The binder covers a surface of an ANR family transcriptional regulator made of two helices and the loop between them. The helices offer a mix of hydrophobic and charged side chains, while the loop is rich in proline, glycine and serine.

Target sequence: MNKFDQLMNQGKELEAKKLYRRAADKYNQAFSISTPGSPDGLSYQEKESKAAADRCLSKAKIKVTESYL

The binder is a nanobody (VHH), and its starting sequence is: QVQLVESGGGLVQPGGSLRLSCVASGFTFSGYIYARMGWFRQAPGKEREGLSLISLVPNGGTSYSDSVKGRFTISRDNAKNTVYLQMNSLKPEDTAVYYCVARIVRGDRYYRYWGQGTQVTVSS

The predicted pose of the binder on its target:
Amino acid sequence: MNKFDQLMNQGKELEAKKLYRRAADKYNQAFSISTPGSPDGLSYQEKESKAAADRCLSKAKIKVTESYL
Amino acid sequence: QVQLVESGGGLVQPGGSLRLSCVASGFTFSGYIYARMGWFRQAPGKEREGLSLISLVPNGGTSYSDSVKGRFTISRDNAKNTVYLQMNSLKPEDTAVYYCVARIVRGDRYYRYWGQGTQVTVSS
Repeated sequence: MNKFDQLMNQGKELEAKKLYRRAADKYNQAFSISTPGSPDGLSYQEKESKAAADRCLSKAKIKVTESYL
Repeated sequence: QVQLVESGGGLVQPGGSLRLSCVASGFTFSGYIYARMGWFRQAPGKEREGLSLISLVPNGGTSYSDSVKGRFTISRDNAKNTVYLQMNSLKPEDTAVYYCVARIVRGDRYYRYWGQGTQVTVSS
């Protein structure tokens, strides 16, 4: 099991326990080591980890302020 | 508009140190952002080489290439919107143009931005 999958599994375990902030931290760690995407789109790992982190931040009622671009 | 501006390059003797800075504008580190920033370099006649990345997500980590691990340290200052590369024990083979890079996820799109580059020359 590679490190990305280990971090995703740790996040899922924490999420099942409703420890959403801690789960989001694990998903963010997984995002940080994800295979980089291309100009045309995110890698599968980037998509999966980001989606999981966003879900947990929402459940924890943490507002996410998007940086202006 | 996202912009990255490097500084801190120059001429240094072998064994010396330099600290590069990359000031970002157009987004803030203090906001929650799915992004990784870091440093690449390109020596004459060679392909661009990735050196180090720092994740801007909370509790994200850092990574280093084997060629610089132990000698270079990446860090950030969120208040200054700045990423640093501390380069120690410099060698002539570290001579290159050093580029700041930002890889930013916005929505379902992936954006990559480069700075202008700063020259580092390691020579006696």

Residues are numbered sequentially along each chain, without an antibody numbering scheme. At the start, the binder's CDR1 reaches from the helices to the target's C-terminal tail, CDR2 lies along the helix carrying target Asn28 and Ser32, and CDR3 meets the loop around target Pro36 and Leu42.

Each candidate is made from the parent sequence, meaning the best design so far, and is compared with it. All structures and effects described here are computed predictions, and none has been checked in the laboratory.

## Candidate 1: S55F

Binder Ser55, in CDR2, rests against target Ser32 and hydrogen bonds to it. Phenylalanine is predicted to leave the stability of the complex about unchanged. The ring contacts target Asn28, Phe31 and Ser32 but gives up the hydrogen bond, so gains and losses may cancel. Ser55 stays.

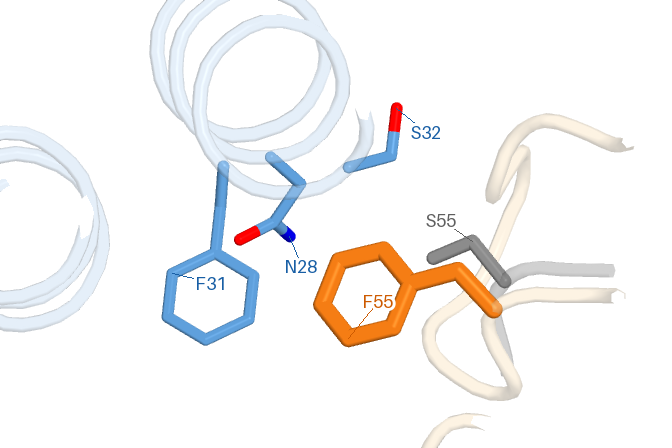
S55F beside target Asn28, Phe31 and Ser32, with the old side chain gray, the new one orange and target residues blue. In every panel, a dashed line is a polar contact in that particular model; the text counts only contacts that most of the models share.

## Candidate 2: I104L and Y110K

In the binder's CDR3, Ile104 has no lasting target contact, while Tyr110 lies against target Gly37, Ser38 and Leu42. The pair is predicted to be neutral and is not kept. The binder shifts, Leu104 remains unengaged, and Lys110 retains only target Leu42. New hydrogen bonds to the target loop may offset contacts lost by binder Tyr32.

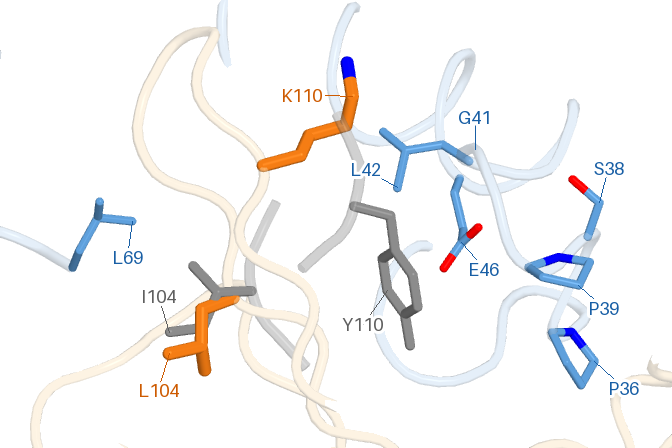
Y110K and I104L, with target residues including Pro39, Leu42 and Glu46.

## Candidate 3: I33T and R36Q

Both edits fall in CDR1. Binder Ile33 grazes target Ser67, whereas Arg36 contacts target Ser32, hydrogen bonds to the Ser34 backbone and forms a salt bridge with Glu46. The edits are predicted to destabilize the complex, and no reliable binding arrangement emerges. Losing the positive charge is a plausible cause, though I33T may contribute.

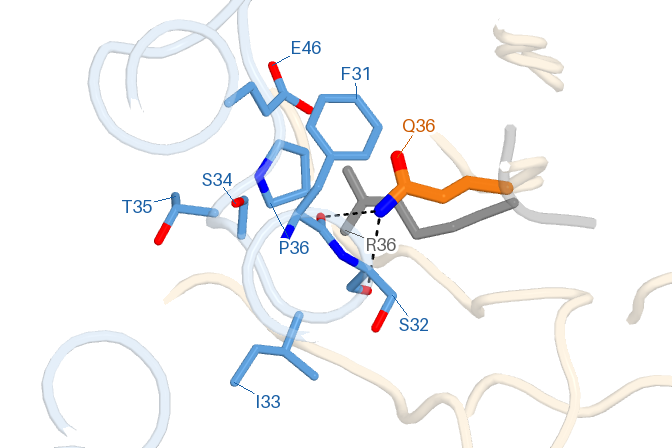
R36Q near target Ser32, Ser34 and Glu46.

## Candidate 4: F27I and Y34L

In CDR1, binder Phe27 brushes the target's tail. Binder Tyr34 nestles against target Phe31, Lys50, Ala53 and Asp54, hydrogen bonding to the last. This candidate is predicted to destabilize the complex, and its placement is uncertain. Leucine has neither the ring nor the hydroxyl of tyrosine, which may matter, but the two edits cannot be separated.

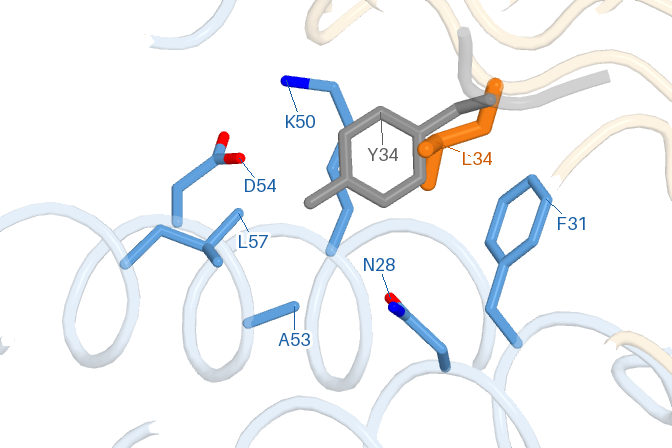
Y34L overlaid on the parent pose, near target Phe31, Lys50 and Asp54.

## Candidate 5: I33H and R36W

Aromatic residues replace binder Ile33, near target Ser67, and binder Arg36, the partner of target Glu46. The prediction is a destabilized complex with no well-defined geometry. Tryptophan is large but uncharged, so bulk alone probably cannot stand in for arginine, although the histidine could also be responsible.

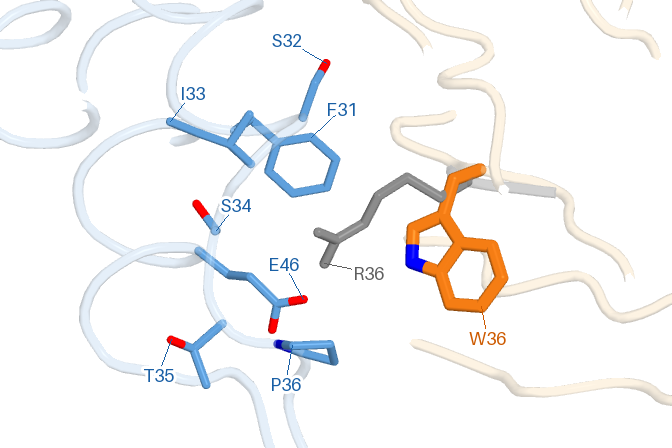
R36W overlaid on the parent pose, near target Ser32, Ser34 and Glu46.

## Candidate 6: R36D and P58N

Here the binder's charge facing target Glu46 is reversed, and CDR2 loses Pro58, whose backbone hydrogen bonds to target Asn28. Together the edits are predicted to destabilize the complex. No dependable contacts can be read, but aspartate might repel the glutamate, and removing proline might loosen CDR2.

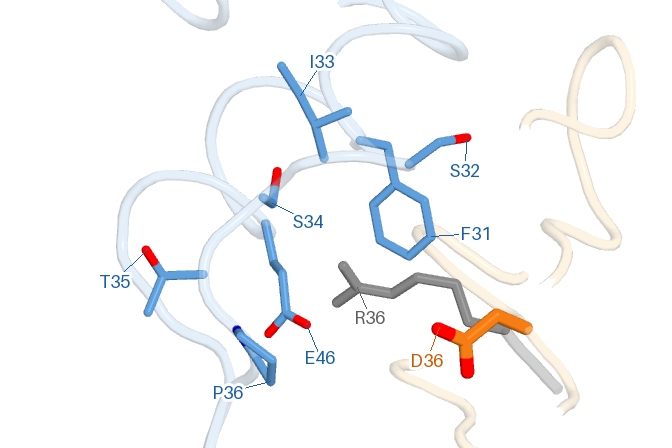
R36D overlaid on the parent pose, with target Ser34 and Glu46.

## Candidate 7: N59S and G60Q

In CDR2, binder Asn59 touches and hydrogen bonds to target Asp25, while Gly60 just reaches target Ser32. These edits are predicted to destabilize the complex, leaving the binder's position unresolved. Serine may be too short to keep the bond, or glutamine may fit poorly where glycine lets the backbone turn.

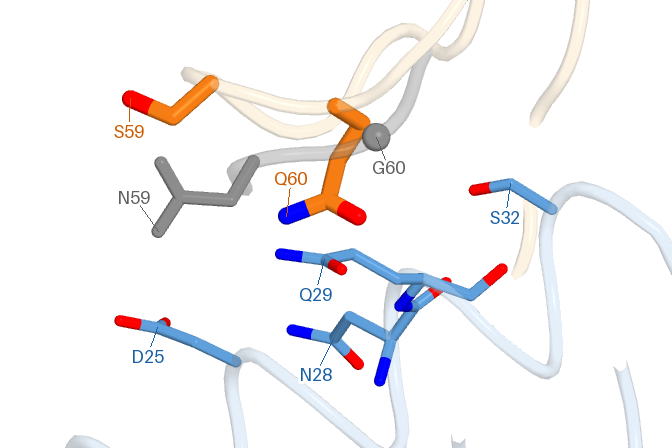
N59S and G60Q overlaid on the parent pose, by target Asp25 and Ser32.

## Candidate 8: Y34S and Y110F

Two binder tyrosines change: Tyr34, between target Phe31 and Asp54, and Tyr110, on the target loop. Destabilization is predicted, without a trustworthy structure. Serine removes an entire ring and phenylalanine only a hydroxyl, which makes Y34S the likelier cause without proving it.

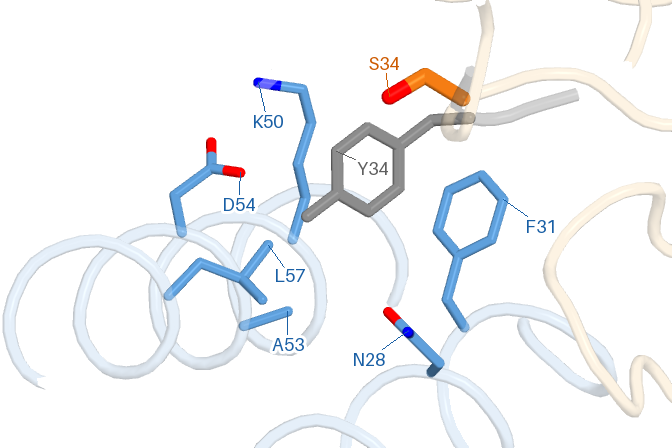
Y34S overlaid on the parent pose, with target Phe31, Ala53 and Asp54.

## Candidate 9: R36L and V57H

Binder Arg36 pairs with target Glu46, and Val57 in CDR2 leans on target Asn28 and Phe31. Replacing both is predicted to destabilize the complex, and the binder finds no clear position. Leucine cannot form a salt bridge, and histidine puts a larger, polar group beside a phenylalanine. Either could be costly.

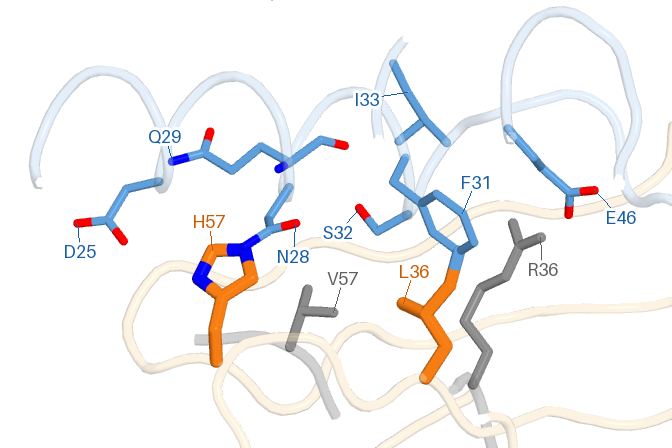
R36L and V57H near target Asn28, Phe31 and Glu46.

## Candidate 10: Y34Q

This time binder Tyr34, which spans target Phe31, Lys50, Ala53 and Asp54, changes alone. Glutamine is predicted to destabilize the complex, and its contacts cannot be assigned. Because glutamine can still form hydrogen bonds, the result suggests that polarity is insufficient and that the broad ring matters.

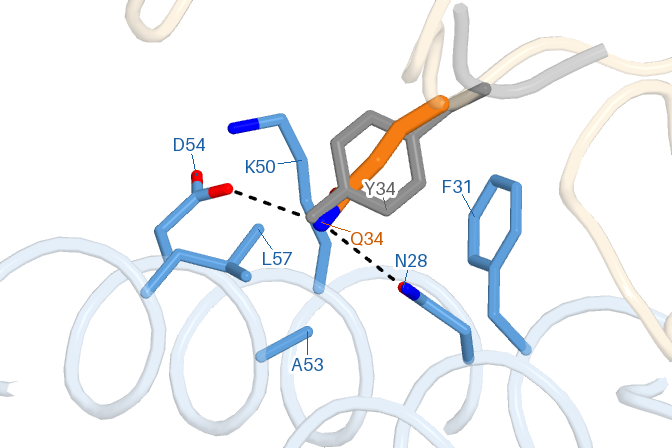
Y34Q among target Phe31, Lys50, Ala53 and Asp54.

## Candidate 11: R112H

Binder Arg112, in CDR3, makes only glancing contact with target Gly37. Histidine is predicted to destabilize the complex and yields no settled binding mode. So slight a contact does not explain the result. The starting design remains the parent sequence.

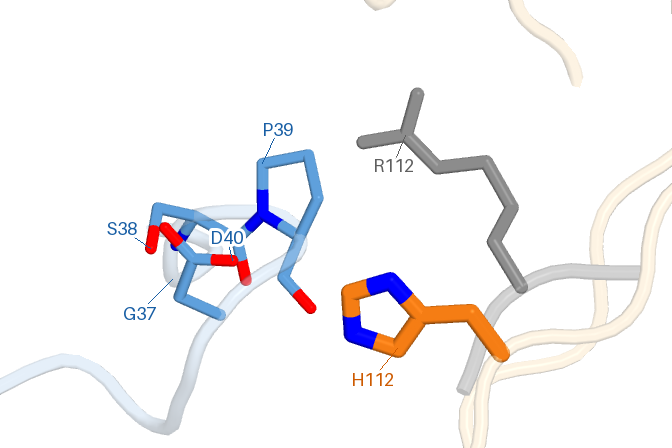
R112H beside target Gly37, Ser38, Pro39 and Asp40.

## Candidate 12: T28D and R112S

Binder Thr28, in CDR1, makes a backbone hydrogen bond to target Ser67, and binder Arg112 skims target Gly37. The pair is predicted to stabilize the complex greatly, and this candidate becomes the parent sequence.

Neither new side chain does much directly: Asp28 has no persistent contact, and Ser112 only brushes target Pro39. The binder shifts, however. Its framework Arg48 now meets target Pro39, and its Ser63 contacts target Ile33 and hydrogen bonds to the Ser34 backbone. Binder Tyr32 releases target Asn28, Leu57 and Val64. The gain probably reflects a better seat on the loop, though neither edit can be credited alone.

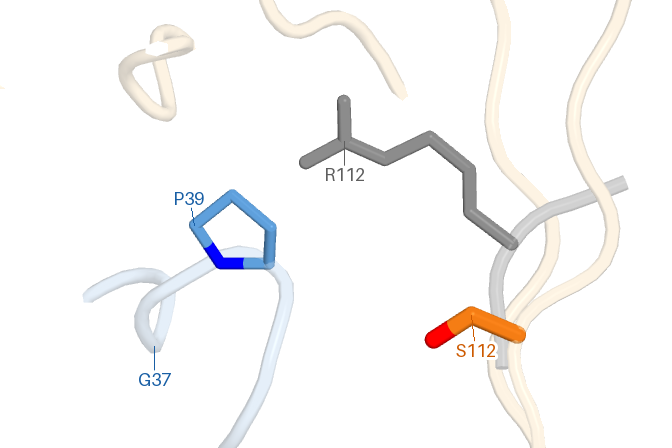
R112S with target Gly37 and Pro39.

## Candidate 13: F27L and R106Y

In the new parent sequence, neither binder Phe27 in CDR1 nor Arg106 in CDR3 holds a lasting target contact. The edits are predicted to stabilize the complex, and both are carried forward. The new residues are equally unengaged, so contacts offer no explanation. An effect on the binder's own loop shapes is possible.

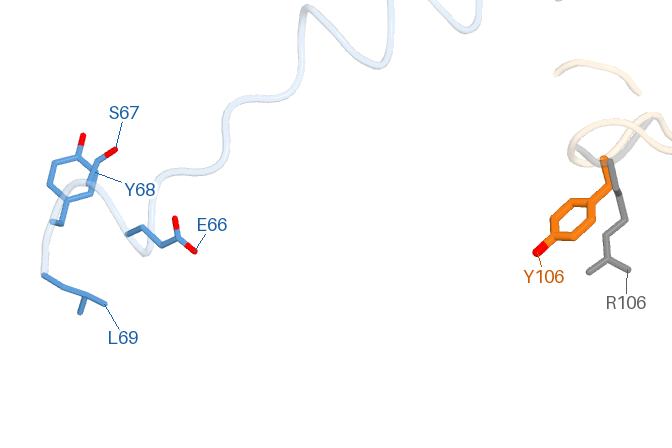
R106Y with target Glu66, Ser67, Tyr68 and Leu69.

## Candidate 14: G61S

Binder Gly61, in CDR2, hydrogen bonds through its backbone to target Ser32. Serine is predicted to destabilize the complex. Yet it both touches and hydrogen bonds to that residue, and binder Tyr34 gains a bond to target Asn28. The contacts do not account for the loss; perhaps the backbone here prefers glycine.

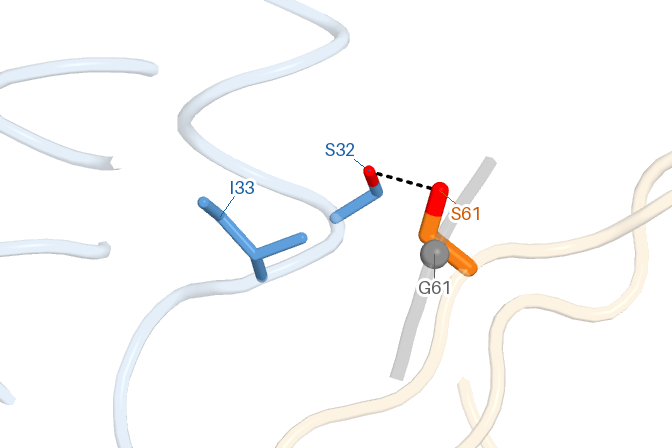
G61S beside target Ser32 and Ile33.

## Candidate 15: N59R and G61S

Binder Asn59 has no regular target partner in the current pose, while Gly61 bonds to target Ser32. Changing both is predicted to destabilize the complex severely. Arg59 scarcely reaches target Gln29, and Ser61 touches target Ser32 without a hydrogen bond. Binder Tyr34 trades its bond to target Asp54 for one to Asn28, and binder Arg36 loses some packing. Comparison with G61S alone suggests that N59R adds to the damage.

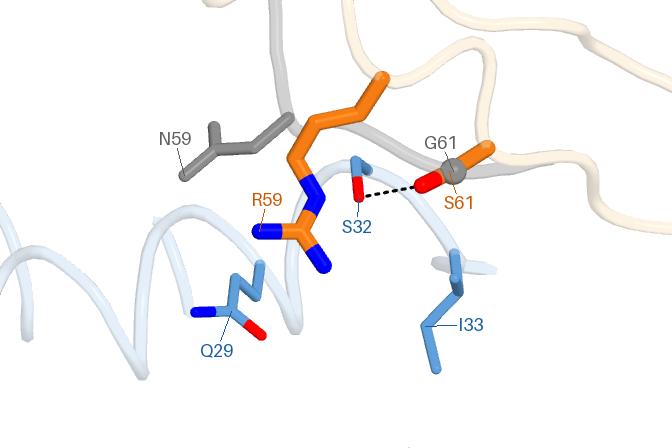
G61S and N59R near target Gln29, Ser32 and Ile33.

## Candidate 16: Y34D

Binder Tyr34 still covers target Phe31, Lys50, Ala53 and Asp54. Aspartate is predicted to destabilize the complex. It keeps contact with target Phe31 and forms a salt bridge with Lys50, but loses Ala53 and Asp54. The new charge pair apparently cannot repay the loss of tyrosine's reach and hydrogen bond.

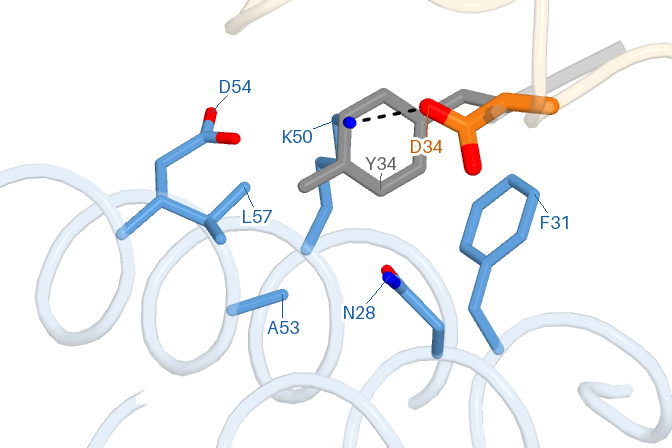
Y34D among target Phe31, Lys50, Ala53 and Asp54.

## Candidate 17: Y110L

Binder Tyr110 now lies against target Asp40, Gly41 and Leu42, hydrogen bonding to the backbone of the first two. Leucine is predicted to stabilize the complex and joins the parent sequence. It touches the same residues without those bonds, while binder Arg103 exchanges a bond to the target Pro39 backbone for a salt bridge with Glu46. The smaller hydrophobic side chain may preserve the useful packing while letting the arginine settle more favorably.

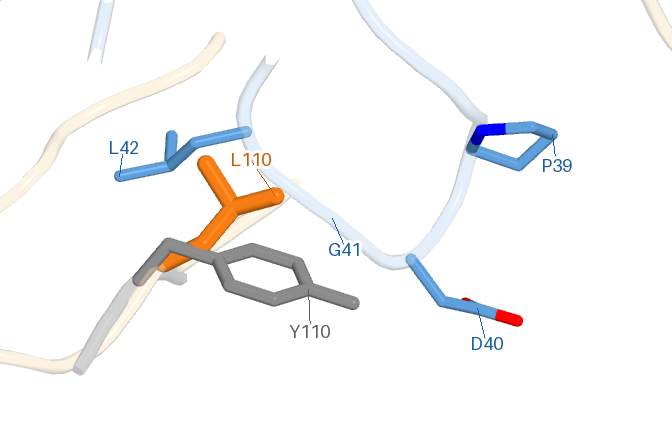
Y110L beside target Pro39, Asp40, Gly41 and Leu42.

## Candidate 18: R36G and T62V

Binder Arg36 now hydrogen bonds to the backbone of target Phe31, Ser32, Ser34 and Thr35, besides pairing with Glu46. Binder Thr62, in CDR2, lightly touches target Ser32 and Ile33. The edits are predicted to destabilize the complex greatly. Val62 behaves much like threonine, but Gly36 holds no contact, and binder Tyr34 loses its packing against target Ala53 and Asp54. Removal of the arginine network is the likelier cause.

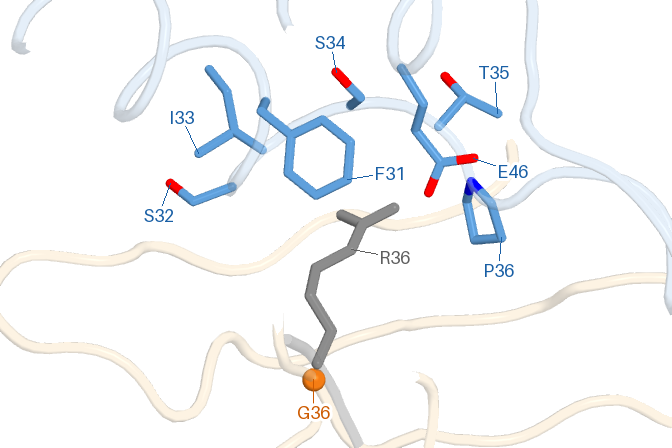
R36G with target Phe31, Ser32, Ser34, Thr35 and Glu46.

## Candidate 19: R36N and L110A

These edits shorten binder Arg36, which links the target backbone to target Glu46, and binder Leu110, which covers target Asp40 to Leu42. A large destabilization is predicted. Asn36 hardly reaches the glutamate, Ala110 only skims the loop, and binder Tyr34 and Arg103 also lose contacts. Both new side chains appear too short, though their shares of the loss are unknown.

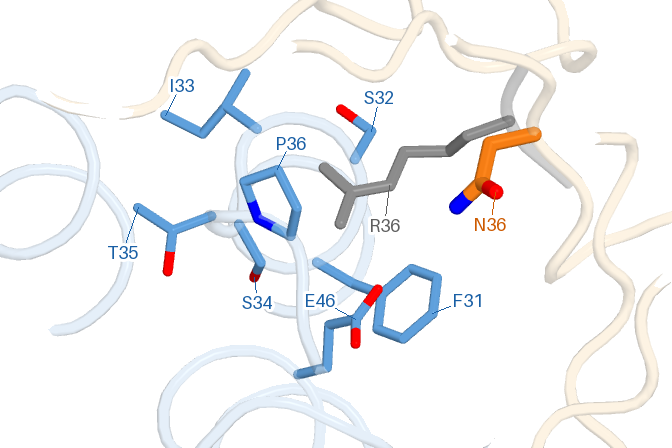
R36N near target Ser32, Ser34, Thr35 and Glu46.

## What the predictions favor

The best design overall is candidate 17, which carries F27L, T28D, R106Y, Y110L and R112S. It is predicted to form a far more stable complex than the starting design, with a confidently modelled interface.

Its sequence is: QVQLVESGGGLVQPGGSLRLSCVASGLDFSGYIYARMGWFRQAPGKEREGLSLISLVPNGGTSYSDSVKGRFTISRDNAKNTVYLQMNSLKPEDTAVYYCVARIVYGDRLYSYWGQGTQVTVSS

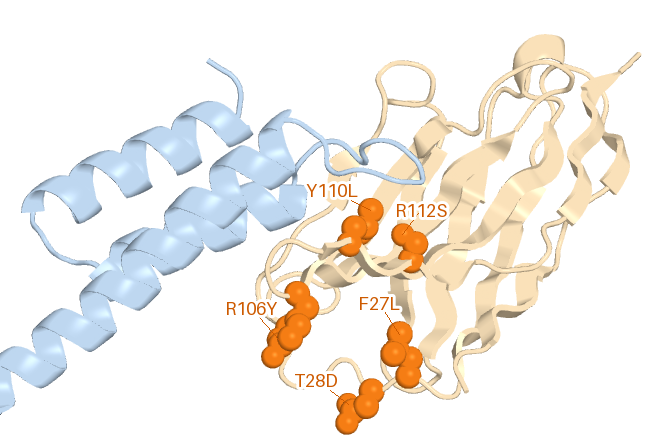
The whole final complex, with the target pale blue, the binder pale orange and side chains that differ from the start as orange spheres.

The predictions favor a binder anchored by two CDR1 residues. Tyrosine at position 34 spans the helices and hydrogen bonds to target Asp54. Arginine at position 36 has the length and charge to join the target backbone to target Glu46. Every candidate replacing either fares worse, although Arg36 is only ever changed alongside another residue.

The target loop favors both backbone hydrogen bonds and hydrophobic cover. Binder Arg103 bonds to that backbone and also pairs with target Glu46, while binder Val105 and Leu110 supply aliphatic packing against target Leu42. Binder Phe40, Arg48, Leu53 and Trp114 surround target Pro36 and Pro39, and binder Ser63 bonds to target Ser34. Of these binder positions, only 110 is probed by edits.

The modelled results support keeping the binder's Gly61 and retaining Asp28 with Ser112, and Leu27 with Tyr106, as pairs. They argue against histidine at 112, against shortening or neutralizing Arg36, and against trading the Tyr34 ring for a smaller side chain, even one that gains a salt bridge.